Student: The target is a DUF5666 domain-containing protein from Chloroflexota: MALILFQFAVLSCAKAMTDSDLGIDRGLVSEVSALSLTTVNWFEIEAEAGTVIRFRAEGSLGEFTPSHLRQHMITGEPVLVSFVIRKGEKIAIEVEDSSLP

The starting nanobody is: QVQLQESGGGLVQAGGSLRLSCAASGYIPSIHVMGWYRQAPGKEREFVAAIFSRRTTVYADSVKGRFTISRDNAKNTVYLQMNSLKPEDTAVYYCAAITPGYGFSLYWGQGTQVTVSS

Tutor: All structures and binding changes here are computed, not measured in a lab.

Student: Numbering the nanobody sequentially, CDR2's F52 lies against target S82, F83, V84, I93 and E94, while R54 makes a backbone hydrogen bond to E94. Is F52W/R54K predicted to make the binder less effective?

Tutor: Yes, less effective, so the start remains the incumbent. No reliable pose emerges. Tryptophan may be too bulky, though lysine could share the blame.

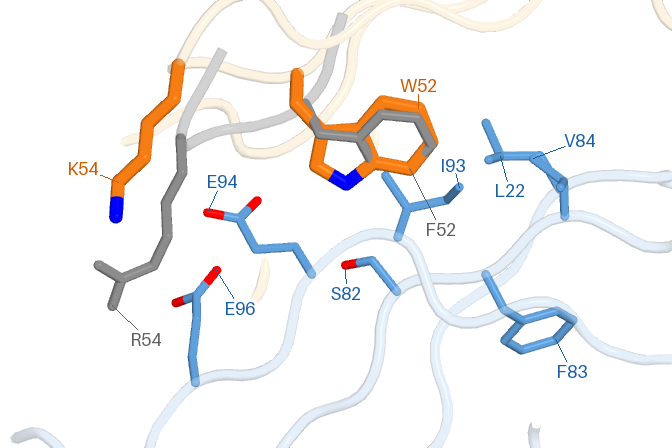
F52W/R54K near target S82, I93 and E94, with old side chains gray, new ones orange and target residues blue. Dashes in these pictures mark polar contacts in a single prediction; the description keeps to bonds found in a majority of the models.

Student: H32 in CDR1 touches target L80, and T99 in CDR3 grazes target I24. Should I expect H32R/T99Q to leave binding intact, or change it?

Tutor: Expect a change for the better; this becomes the incumbent. R32 reaches target I24 and forms a salt bridge with E96, while Q99 still only grazes I24. The charge pair plausibly outweighs some lost CDR2 hydrogen bonds, though neither mutation is tested alone.

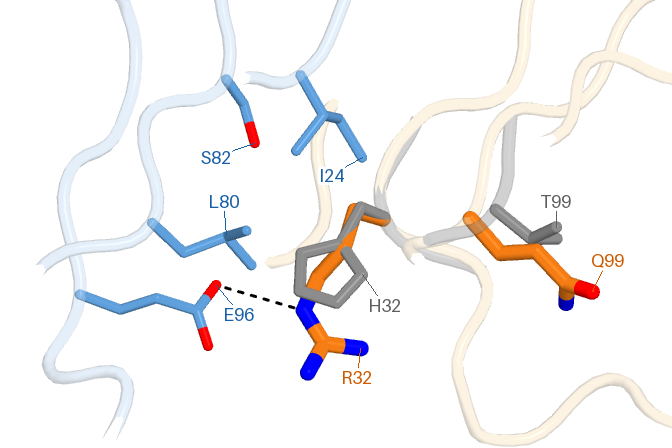
H32R/T99Q with target I24, L80 and E96.

Student: A50 and F52 both touch target L22, with F52 also covering the strands nearby. Would A50D/F52Y help or hurt?

Tutor: Hurt badly, by prediction. The complex has no dependable arrangement. Burying a charge and a hydroxyl against greasy side chains is probably costly.

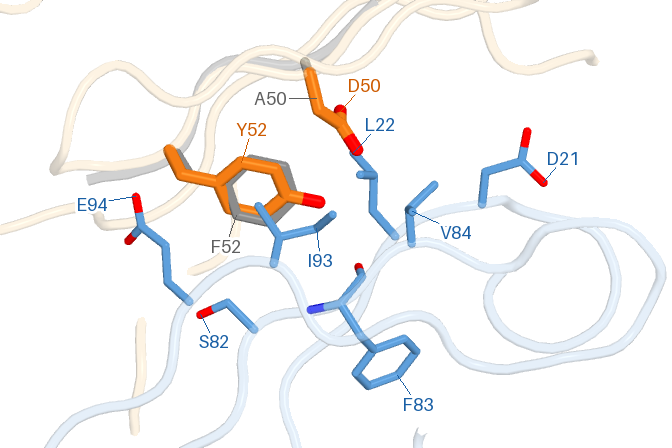
A50D/F52Y laid onto the earlier pose, near target L22, S82 and I93.

Student: V33 in CDR1 rests on target L22. Does V33I weaken predicted binding?

Tutor: No, it strengthens it, giving a new incumbent. I33 keeps L22 and adds target S82, so its extra carbon seems to fill a small gap.

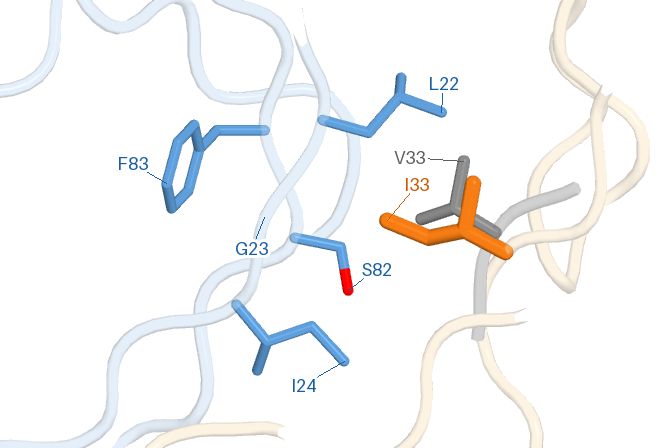
V33I beside target L22 and S82.

Student: In CDR3, I98 contacts target L22 and I24, and G101's backbone hydrogen-bonds to target R26. Should I expect I98V/G101L to preserve binding or alter it?

Tutor: Alter it, for the worse, in the prediction. V98 and F52 both lose target L22, and L101 finds no stable partner. Valine may be too short, or the loop may need glycine's flexibility.

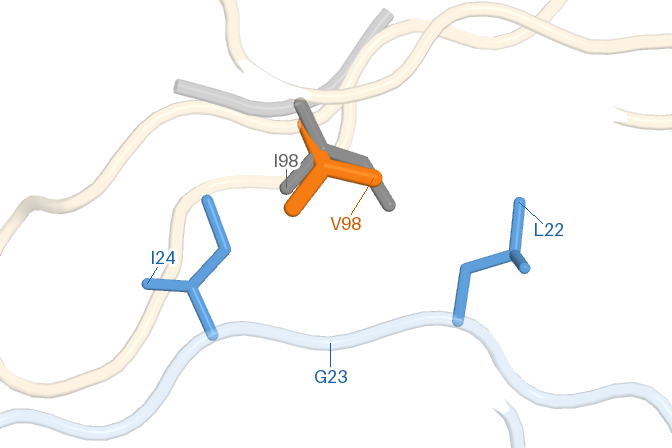
I98V with target L22, G23 and I24.

Student: S53 makes a backbone hydrogen bond to target E94, and P100 sits on target I24 and L80. Would S53D/P100Q help or hurt?

Tutor: The modelled interaction suffers greatly. The binder shifts, D53 lies near target E96, and Q100 only skims target L80 and L100. Repulsion between acids and lost hydrophobic packing could both contribute.

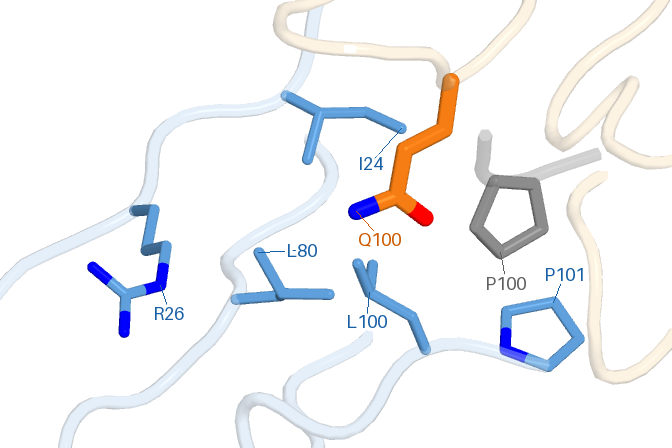
P100Q near target I24, L80 and L100.

Student: Q99 grazes target I24, while CDR3's F104 covers target G23 and I24. Does Q99T/F104I make the binder less effective?

Tutor: No, it is predicted to be about equally effective, and the incumbent stays. T99 remains marginal, and I104 keeps I24, which apparently suffices here. This also suggests H32R drove the earlier gain.

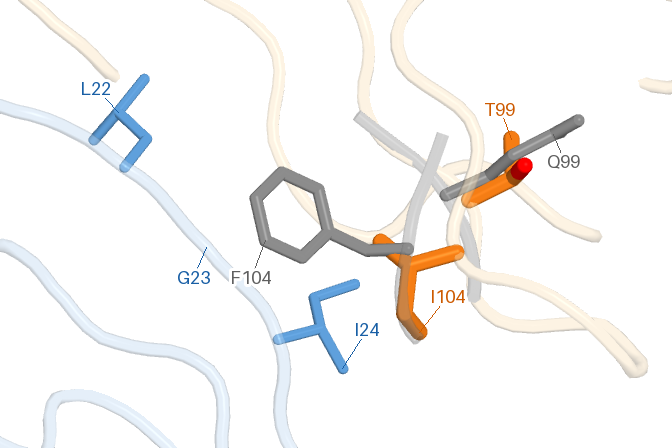
Q99T/F104I beside target G23 and I24.

Student: I33 touches target L22 and S82, and P100 touches target I24 and L80. Should I expect I33Y/P100K to leave binding intact?

Tutor: Expect it to become far worse. No trustworthy pose is found. Tyrosine may overfill the gap that isoleucine fits, and lysine brings charge to a hydrophobic patch.

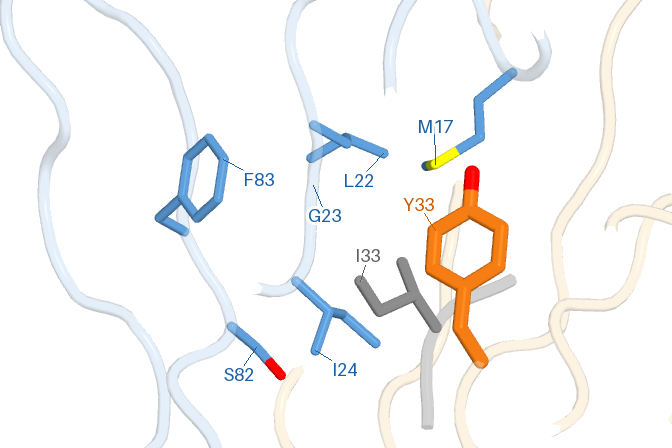
I33Y near target L22 and S82.

Student: R55 in CDR2 just brushes target E94, and I98 meets target L22 and I24. Would R55G/I98L help or hurt?

Tutor: Help, as computed, making this the incumbent. L98 contacts target L22 and G23, G55 remains peripheral, and binder Y102 gains target E48. Leucine's shape may seat CDR3 better, or glycine may ease the CDR2 turn.

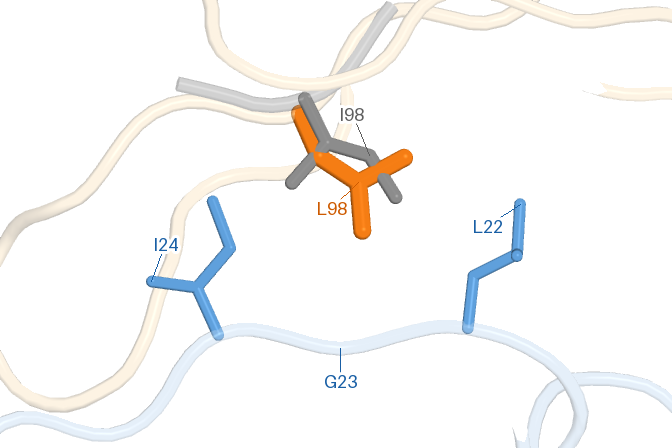
I98L with target L22, G23 and I24.

Student: R54 lies along target E94, bonded through the backbone, and F104 covers target G23 and I24. Does R54L/F104I reduce predicted binding?

Tutor: Yes, it does. L54 keeps E94, but I104 has no lasting contact and Y102 loses target E48. Removing a positive charge beside an acid may add to those CDR3 losses.

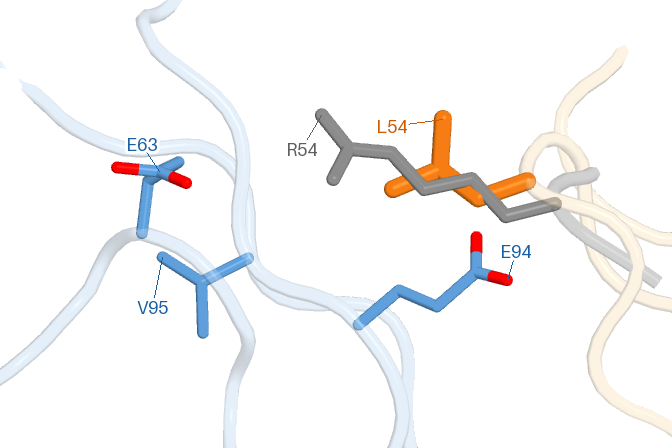
R54L near target E63, E94 and V95.

Student: Q99 is at the edge of target I24, and P100 rests on I24 and L80. Should I expect Q99D/P100V to change binding?

Tutor: Yes, for the worse in the model. V100 retains both partners, but D99 loses contact, the pose moves, and Y102 leaves target E48. Perhaps proline's rigidity holds the loop in place.

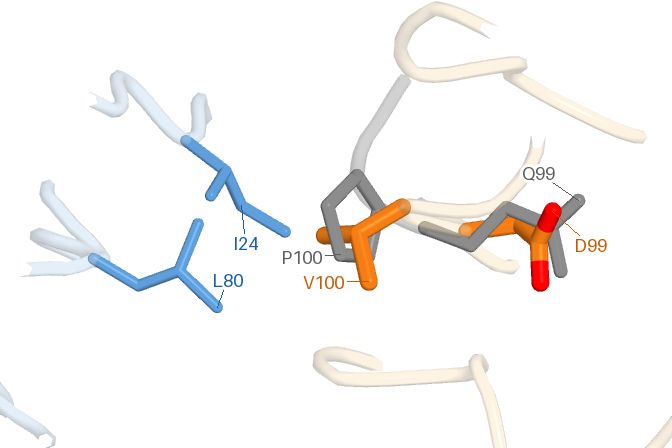
Q99D/P100V beside target I24 and L80.

Student: R32 spans target I24, L80 and E96, salt bridge included, and P100 shares the first two. Would R32K/P100D help or hurt?

Tutor: The prediction says hurt. K32 keeps the bridge and L80 but loses I24. D100 gains a bridge to target R26, yet I33, Y102 and F104 each lose a contact. Charge pairs seemingly cannot replace close packing.

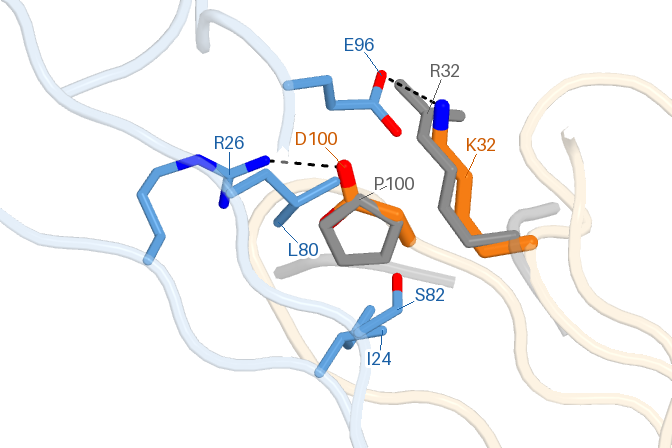
R32K/P100D with target I24, R26, L80 and E96.

Student: I33 fits against target L22 and S82, and F104 against target G23 and I24. Does I33Y/F104I make the binder less effective?

Tutor: Yes, predicted to be much less so, with no credible pose. Both designs containing Y33 end this way, whereas I104 is tolerated once, so crowding at 33 is the likelier cause.

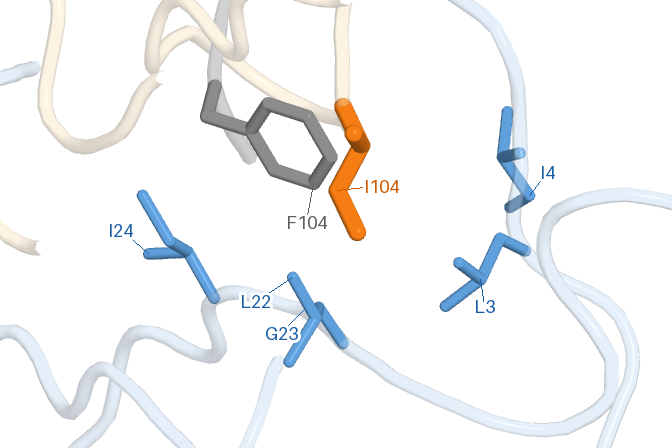
F104I near target L22, G23 and I24.

Student: With R54 lying against target E94, should I expect R54L alone to leave binding intact?

Tutor: No, predicted binding worsens. L54 keeps the backbone bond and neighbouring residues add others, but S53's side-chain bond to target E94 and Y102's contact with target E48 disappear. This acidic edge probably prefers arginine's charge.

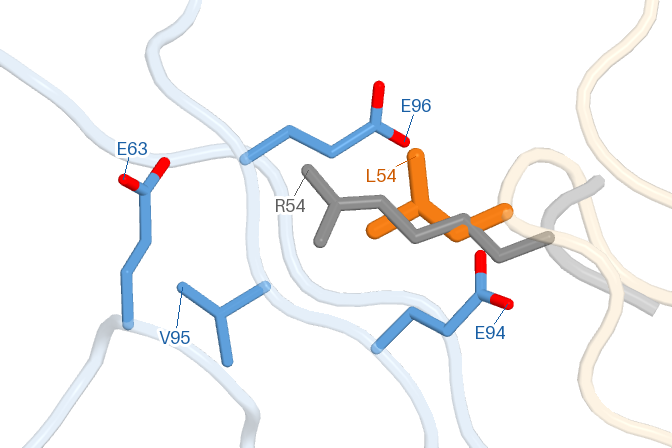
R54L beside target E63, E94 and E96.

Student: A50 touches target L22, and F104 covers target G23 and I24. Would A50L/F104G help or hurt?

Tutor: Hurt severely, according to the model, which cannot place the binder with confidence. Leucine may crowd L22, while glycine strips the cover from I24.

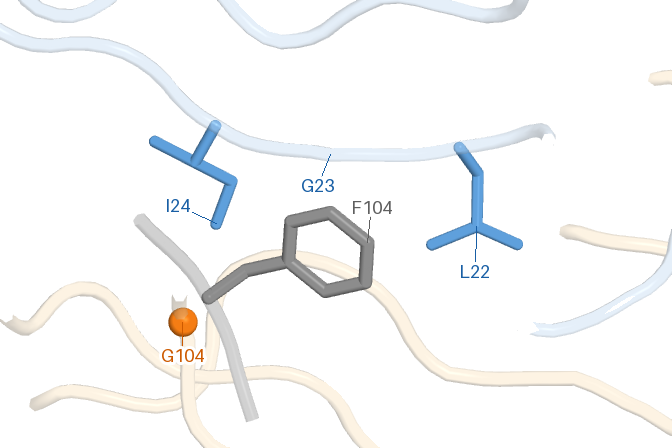
F104G near target L22, G23 and I24.

Student: F52 meets target L22, S82, F83, I93 and E94, and P100 meets target I24 and L80. Does F52L/P100Y weaken predicted binding?

Tutor: Yes, greatly. The pose shifts, L52 loses target L22 and F83, and Y100 trades target I24 for a hydrogen bond to R26. Leucine probably underfills its site, and tyrosine may displace CDR3.

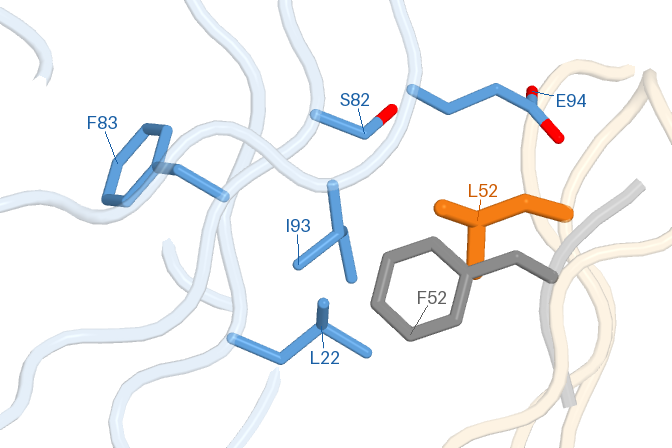
F52L with target L22, S82, F83, I93 and E94.

Student: Which design is best overall?

Tutor: The one carrying H32R/V33I/R55G/I98L/T99Q, predicted to bind far better than the start: QVQLQESGGGLVQAGGSLRLSCAASGYIPSIRIMGWYRQAPGKEREFVAAIFSRGTTVYADSVKGRFTISRDNAKNTVYLQMNSLKPEDTAVYYCAALQPGYGFSLYWGQGTQVTVSS

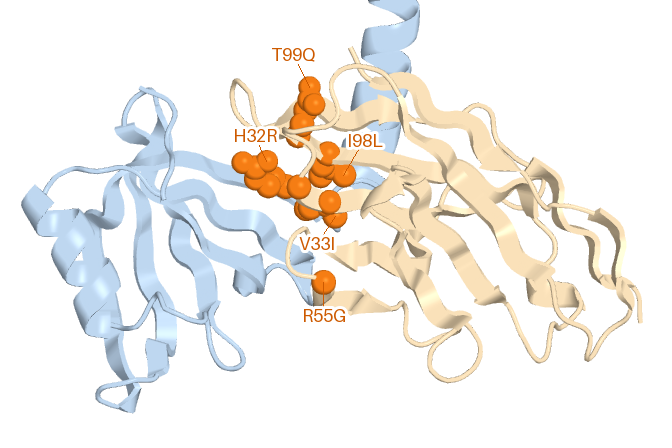
The final complex, target pale blue and binder pale orange, with changed side chains as orange spheres.

Student: What does this target want from a binder?

Tutor: The predictions favor closely fitted hydrophobic side chains around target L22: isoleucine at 33, alanine at 50, phenylalanine at 52 and leucine at 98, backed by framework Y37 and F47. Over target I24 and L80 they favor proline at 100, with a sizeable hydrophobic residue at 104 also covering I24. Along the acidic strand, they favor R32 pairing with target E96, and S53 and R54 hydrogen-bonding to target E94. Positions 55 and 99 contribute little direct contact.

They disfavor bulky residues at 33 and 50, acids at 50 and 53, losing the charge at 54, and replacing F52 or P100, although most of those warnings rest on paired mutations.